# Redesigning a minibinder against ribosomal protein uS8c

The target is small ribosomal subunit protein uS8c.

Target sequence: MRDSISNLFTSIRNASLVRCQTVTVPKIKINQKIGKVLLRQGLLNKIENSSEKNCLIFTLKYKKDQPLITQIHPLSRPGCRVYVPSHQIPEFCGKLGIILISTSRGILTDREARKLSIGGELLGFVS

Starting binder: HMSEEEMIRKIREYVEKNPRLKELFEKFLELAKQNPEIKNILLFILLVIVNVVKRKGRSKKGEEQVEFLLETAIEIAEGVARQNQ

Structure prediction before any mutation:
């Protein structure tokens, strides 16, 4: 089974490194869910849906010609899933970045999951 | 309530009998020392590793998860080091 999350993160990382304005990724549920989190956290400018090509277009955000997303890494993969209960999700300062967590309520950040007192599978780290 | 030193000691004891994990852990610690600006994410990864150790012990699946987490932490630290050059 392919690791869709790893593919998404690599696409975003590569696009940020070369300073592309957009990155095109397959329109699948996990990419939509992760994209929505990145958008509401202010790490993307826009998400567009290309219905004809069945893909999503993420518009990357830059400040002073530097990508806002500098690190994006998976923390879980098929066969090596990592679960964290809610009480073990640490409080980070808002400047470090976010941890993406797959929960019963969908994909949340570390702060959102802790606020709802729910745990989940670690998906990745974005900073 | 685990301190950084307690987490390191627990993980060092865990990896002692697995040369691959010991190698990864020592490399992780060296990179963490060189990159203090990412200490918070590295401490979180240490906490996650401790939780895997507690829940899965020395099982094959537990060691695979620890290996993956250490490899990921090294990738994060190496990425930050390249950006700071």
């Amino acid at each position: 089974m392919r690791d869709s999350i790893s593919n998404l993160f690599t696409s975003i990382r590569n696009a940020s490194l070369v300073r592309c304005q957009t990155v095109t990724v397959p329109k699948i549920k996990i990419n939509q869910k992760i994209g929505k989190v990145l958008l509401r956290q202010g790490l993307l400018n826009k998400i567009e849906n290309s219905s004809e090509k069945n893909c999503l277009i993420f518009t990357l955000k830059y400040k002073k010609d530097q990508p806002l997303i500098t690190q994006i890494h998976p923390l879980s993969r098929p066969g090596c899933r990592v679960y964290v209960p809610s009480h073990q999700i640490p409080e980070f300062c808002g400047k470090l970045g976010i941890i993406l967590i797959s929960t019963s309520r969908g994909i949340l950040t570390d702060r959102e999951a802790r606020k709802l007192s729910i745990g989940g599978e670690l998906l990745g780290f974005v900073s | 309530h685990m301190s950084e030193e307690e987490m390191i000691r627990k993980i060092r004891e865990y990896v002692e009998k697995n040369p691959r994990l010991k190698e990864l852990f020592e490399k992780f610690l060296e990179l963490a020392k060189q990159n203090p600006e990412i200490k918070n994410i590295l401490l979180f990864i240490l906490l996650v590793i401790v939780n895997v150790v507690k829940r899965k012990g020395r099982s094959k699946k537990g060691e695979e998860q620890v290996e993956f987490l250490l490899e990921t932490a090294i990738e994060i630290a190496e990425g930050v080091a390249r950006q700071n050059q």

Every structure and binding outcome here comes from computation, not experiment.

## Step 1: Q65E/T72M

Problem: In the binder's fourth helix, Gln65 touches target Cys80 and hydrogen-bonds to the Arg81 backbone, while Thr72 grazes target His73, Pro74 and Leu75. Do glutamate and methionine help?

Solution: Predicted affinity decreases. Glu65 keeps Cys80 but loses the hydrogen bond, and Met72 meets Pro74. Neither replacement can be blamed alone, and both are dropped.

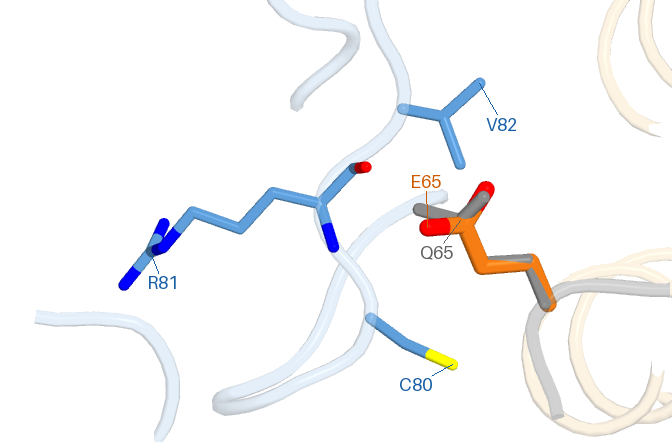
Q65E, with the old side chain gray, the new one orange, and target Cys80, Arg81 and Val82 blue. Only one of the repeated predictions is pictured each time, with dashes for its possible hydrogen bonds; the discussion ignores those that don't recur across predictions.

## Step 2: Q65I

Problem: What if binder Gln65, which touches the target's Cys80 loop, becomes isoleucine?

Solution: The design ranks better, and Q65I is kept. Ile65 retains Cys80 without the hydrogen bond to Arg81, suggesting that compact nonpolar packing is worth more here.

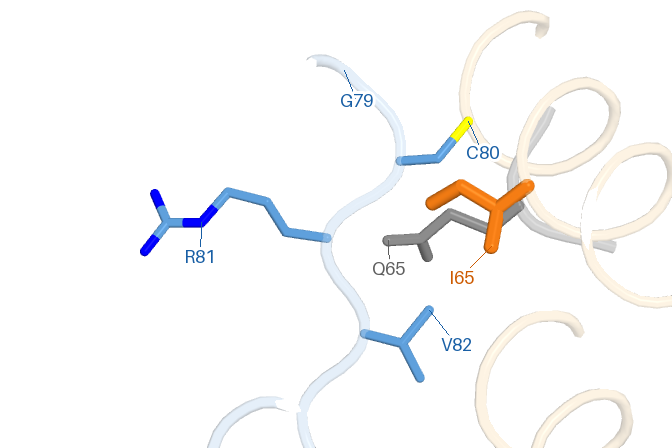
Q65I beside target Cys80, Arg81 and Val82.

## Step 3: V52Y

Problem: Val52, in the binder's third helix, has no lasting target contact. How does the larger tyrosine fare?

Solution: It scores below the best design so far. Tyr52 only brushes target Cys80, while binder Phe68 loses that contact, perhaps through crowding.

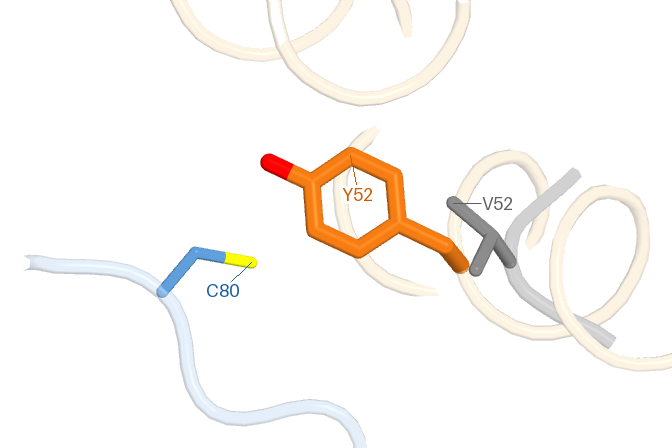
V52Y beside target Cys80.

## Step 4: I65Y/F68I

Problem: Binder Ile65 touches target Cys80, and binder Phe68 lies against Leu75, Ser76, Arg77 and Cys80. Can the aromatic and branched side chains trade places?

Solution: Predicted affinity decreases sharply. Both new residues touch Cys80, and Ile68 keeps Arg77 but loses Leu75 and Ser76. Poorer coverage of this loop may contribute, though the replacements are not separated.

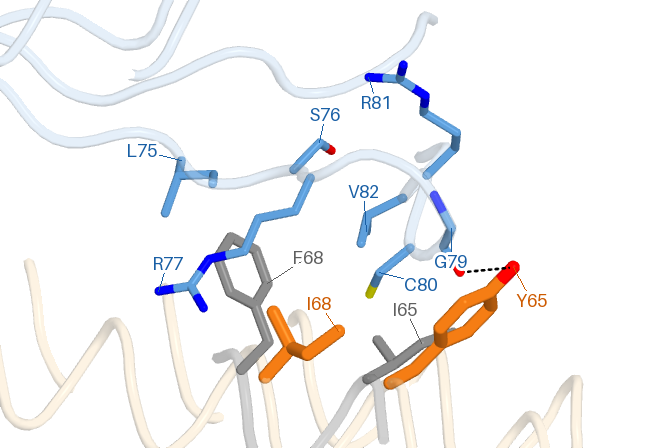
I65Y/F68I beside target Leu75, Ser76, Arg77 and Cys80.

## Step 5: L31A

Problem: Leu31, in the binder's second helix, makes no consistent target contact. Does trimming it to alanine matter?

Solution: L31A is expected to enhance affinity and is carried forward. Ala31 also stays off the target, so contacts do not explain the gain.

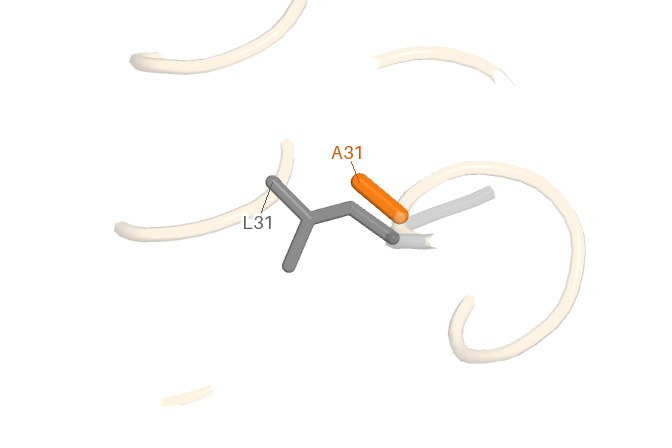
L31A, with no target residue near enough to draw.

## Step 6: F68H

Problem: Binder Phe68 covers target Leu75, Ser76, Arg77 and Cys80. What does a histidine ring do here?

Solution: The variant ranks far worse. His68 touches Leu75 and Arg77 and hydrogen-bonds to the Leu75 backbone, but gives up Ser76 and Cys80. The loop seems to prefer a broader, nonpolar ring.

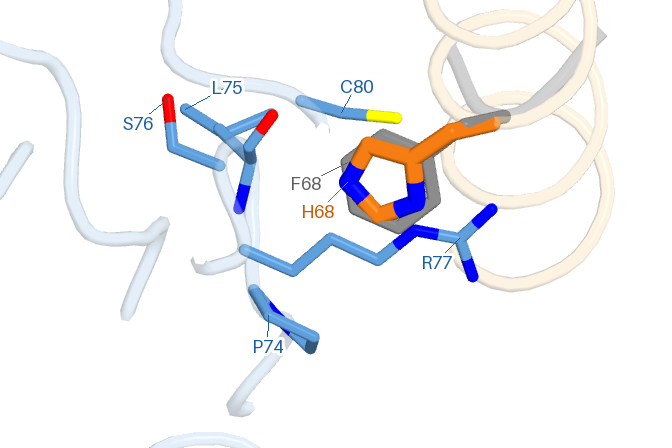
F68H beside target Leu75, Ser76, Arg77 and Cys80.

## Step 7: V48I/N51Y

Problem: On the binder's third helix, Val48 contacts target Val82 and Leu122, and Asn51 hydrogen-bonds to target Gln88. Do larger residues suit these sites?

Solution: The pair is expected to reduce affinity greatly. Ile48 trades Val82 for target Leu75, while Tyr51 keeps the bond and adds target Val84 and Pro85. Binder Ile41 and Phe44 lose contacts, so the combined bulk may unseat the helix.

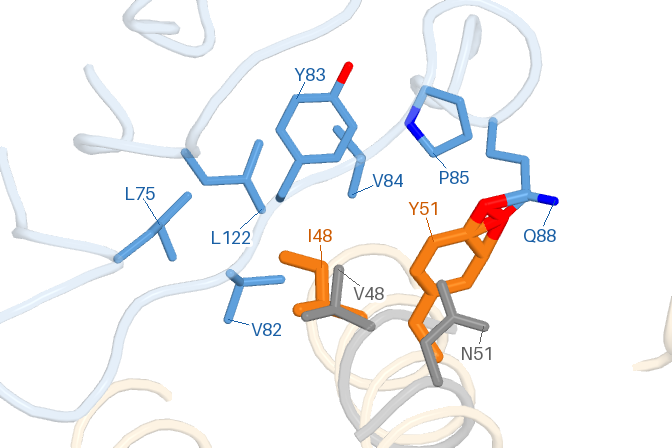
V48I/N51Y beside target Leu75, Val84, Gln88 and Leu122.

## Step 8: F44Y/L47K

Problem: Binder Phe44 sits among target Val84, Pro90, Ile99 and Leu122, and binder Leu47 rests on Gln88. What follows if both become more polar?

Solution: A large decrease in predicted affinity. Tyr44 keeps only Pro90 and Ile99, and Lys47 disengages. A hydroxyl may fit this greasy patch poorly, but the lysine could also be responsible.

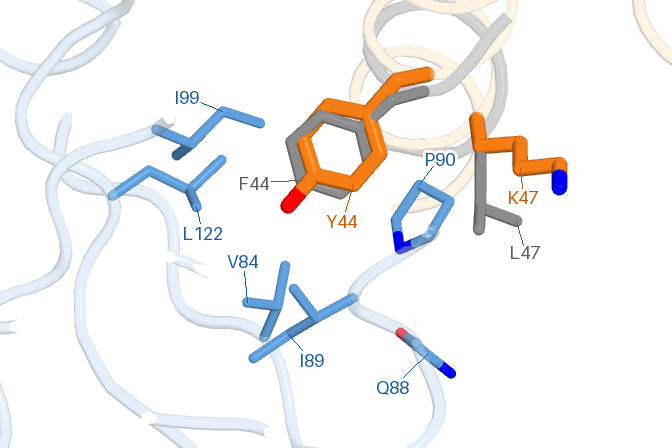
F44Y/L47K beside target Val84, Gln88, Pro90 and Ile99.

## Step 9: F44Q

Problem: How does glutamine alone compare with binder Phe44 on that same nonpolar patch?

Solution: It scores far below the best design so far. Gln44 touches target Pro90, Glu91 and Phe92 and hydrogen-bonds to the Glu91 backbone, leaving Val84, Ile99 and Leu122. In this setting, the bond probably cannot repay the lost hydrophobic packing.

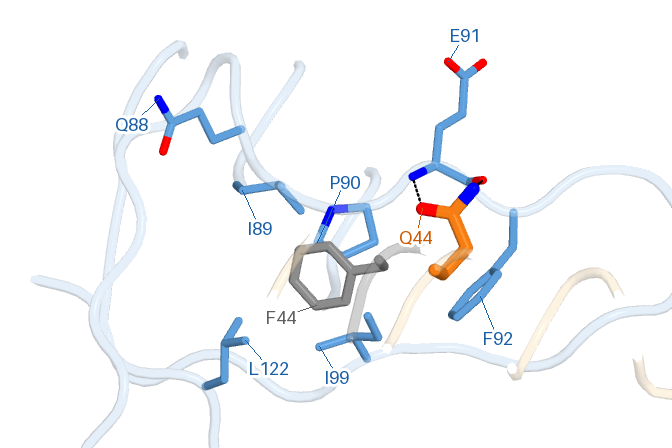
F44Q beside target Pro90, Glu91, Phe92 and Ile99.

## Step 10: T72F

Problem: Binder Thr72 lightly contacts target His73, Pro74 and Leu75. Is phenylalanine a better match?

Solution: T72F is expected to hurt badly. Phe72 meets His73 and Leu75, but binder Ile41 loses target Ile99, and the binder's Gly79 backbone loses its hydrogen bond to target Gln71. The ring may wedge the surfaces apart.

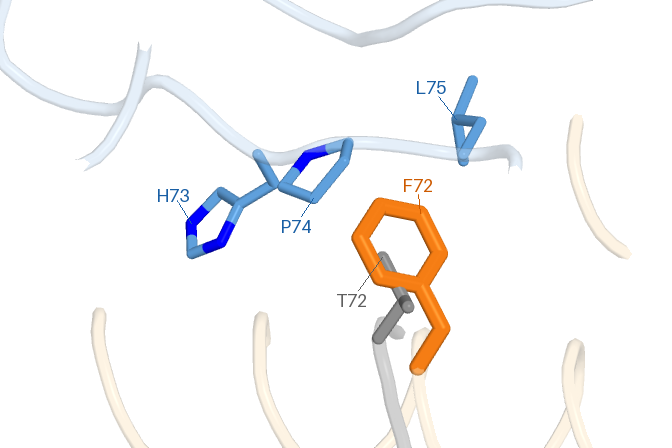
T72F beside target His73, Pro74 and Leu75.

## Step 11: V52Y

Problem: In the design carrying L31A, binder Val52 skims target Val82. How does tyrosine fare in this background?

Solution: Again it ranks worse. Tyr52 finds no lasting target contact, apparently adding bulk without useful packing.

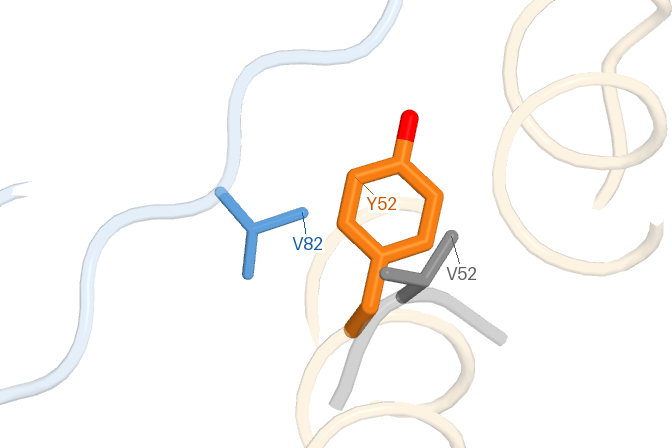
V52Y beside target Val82.

## Step 12: I38M

Problem: Binder Ile38, in the third helix, just reaches target Leu96. What does the longer methionine offer?

Solution: Predicted affinity is about the same, so Ile38 stays. Met38 settles against target Leu96 and Phe125, but the added contact brings no evident benefit.

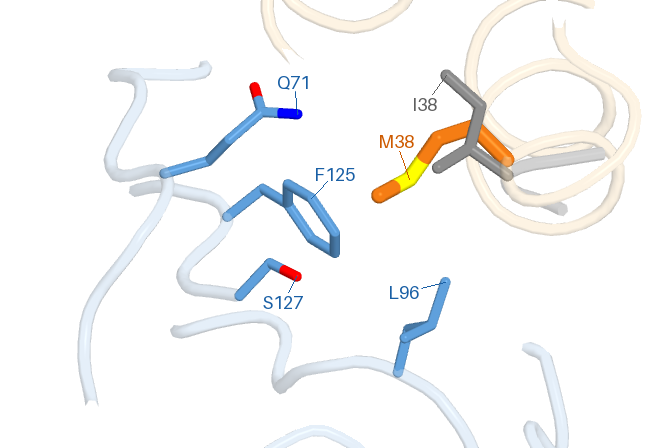
I38M beside target Leu96 and Phe125.

## Step 13: I65Q

Problem: Binder Ile65 rests against target Cys80. What happens when the original glutamine returns?

Solution: Predicted affinity decreases. The hydrogen bond to the target's Arg81 backbone returns, but binder Phe68 loses Cys80. Isoleucine may help seat that neighboring ring.

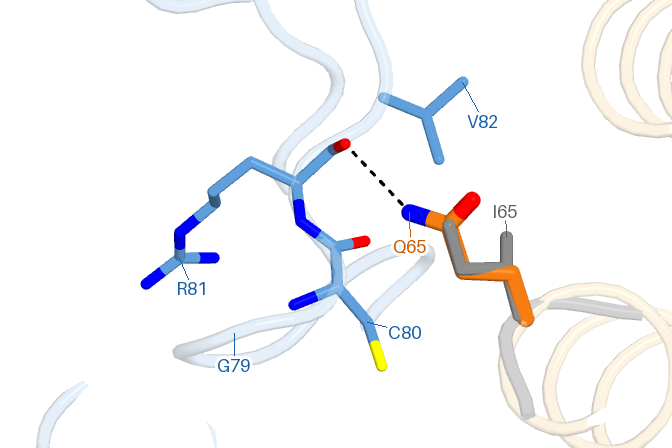
I65Q beside target Cys80, Arg81 and Val82.

## Step 14: I65R

Problem: Could a long, charged arginine serve in place of binder Ile65 against target Cys80?

Solution: This design ranks far worse, although Arg65 touches target Ser76 and Cys80 and hydrogen-bonds to the Leu75 and Cys80 backbones. Binder Phe68 again loses Cys80, and partly burying a charge may cost more than the bonds return.

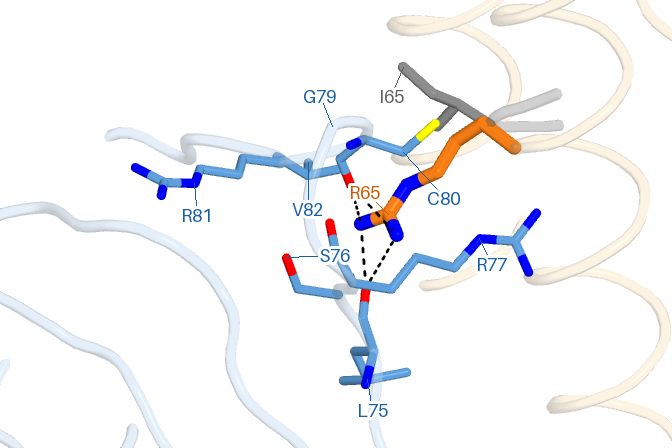
I65R beside target Leu75, Ser76 and Cys80.

## Step 15: F44Q/L69F

Problem: Binder Phe44 contacts target Val84, Pro90, Ile99 and Leu122, while binder Leu69 grazes Leu75 and Val82. What do glutamine and phenylalanine do together?

Solution: Predicted affinity increases, and both are kept. The binder shifts, placing Gln44 on target Phe92 and Phe69 on Leu75. Binder Ile38, Ile41 and Ile45 gain target Phe125, Leu96 and Phe92, respectively. F44Q alone ranks far worse, so Phe69 plausibly supports a new arrangement that accommodates it. L69F alone is untested.

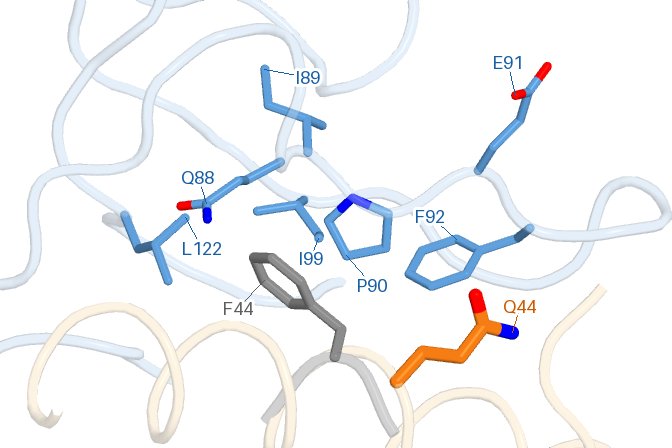
F44Q beside target Pro90, Phe92, Ile99 and Leu122.

## Step 16: Q44R

Problem: Binder Gln44 now leans on target Phe92. Does arginine change anything?

Solution: The ranking holds about level, and Gln44 stays. Arg44 keeps Phe92, and binder Arg55 gains a hydrogen bond to target Gln88. Either long polar side chain seems acceptable after the shift.

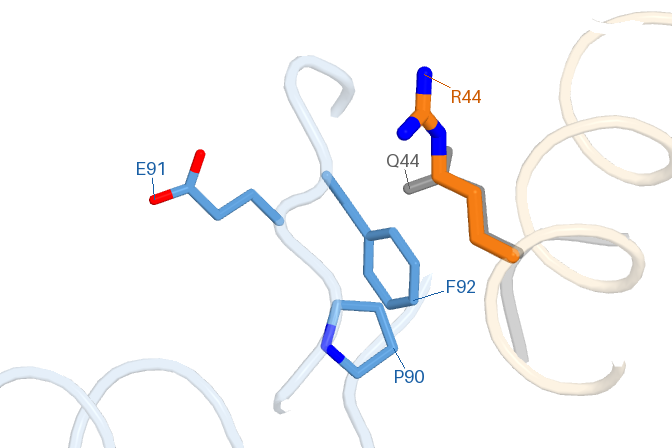
Q44R beside target Pro90, Glu91 and Phe92.

## Step 17: E75I

Problem: Binder Glu75, in the fourth helix, lies against target His73. How does nonpolar isoleucine compare?

Solution: It scores about even with the best design so far, so Glu75 remains. Ile75 only brushes target Gln71 and His73, suggesting that this position contributes little.

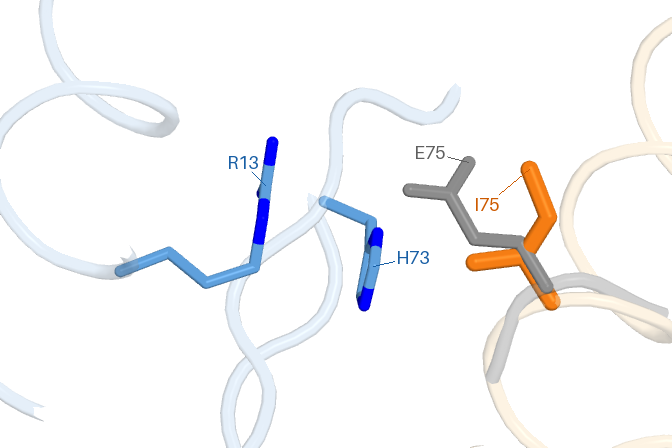
E75I beside target Arg13 and His73.

## Step 18: I45M/Q83T

Problem: Binder Ile45 touches target Phe92, Ile99 and Phe125, while binder Gln83 contacts target Thr70 and hydrogen-bonds to its backbone. Do methionine and threonine suit them?

Solution: The pair is expected to reduce affinity sharply and is dropped. Met45 keeps Ile99 but exchanges both aromatic partners for target Leu75. The shorter Thr83 loses Thr70 and merely grazes target Gln71. Either loss could explain the result.

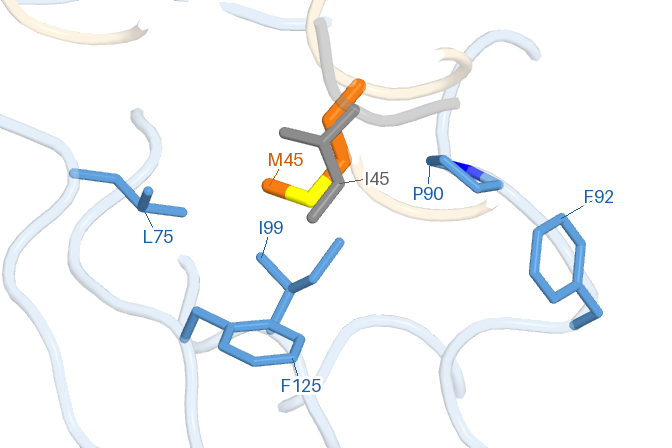
I45M beside target Leu75, Phe92, Ile99 and Phe125.

## The final design: L31A/F44Q/Q65I/L69F

The overall best comes from step 15. It ranks far better than the start, with a confidently predicted interface.

Final binder: HMSEEEMIRKIREYVEKNPRLKELFEKFLEAAKQNPEIKNILLQILLVIVNVVKRKGRSKKGEEIVEFFLETAIEIAEGVARQNQ

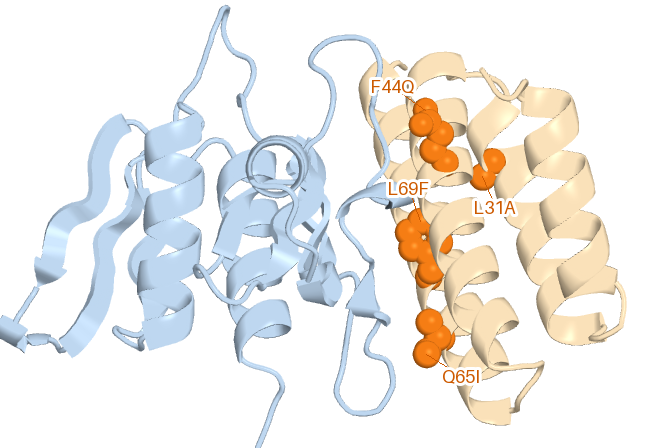
The final complex, with the target pale blue, the binder pale orange and the changed side chains as orange spheres.

## What this target wants

The predictions favor two largely nonpolar helix faces. On the binder's third helix, branched Ile38, Ile41 and Ile45 cover the patch formed by target Phe92, Leu96, Ile99 and Phe125. Binder Val48, Ile49 and Val52 extend that face to target Val84, Leu122 and Val82.

On the fourth helix, they favor compact Ile65 against target Cys80 and Val82, the broad Phe68 ring across target Pro74 to Arg77, and small Thr72 by target His73. Binder Ile76 adds packing, and Gln83 bonds to the target's Thr70 backbone. Binder position 44 depends on context: phenylalanine is favored alongside Leu69, whereas glutamine or arginine serves alongside Phe69. Alanine is favored at 31, away from the interface.

The predictions disfavor large aromatics at binder positions 52 and 72, and polar residues at 65 and 68, even when these add hydrogen bonds to the target's backbone.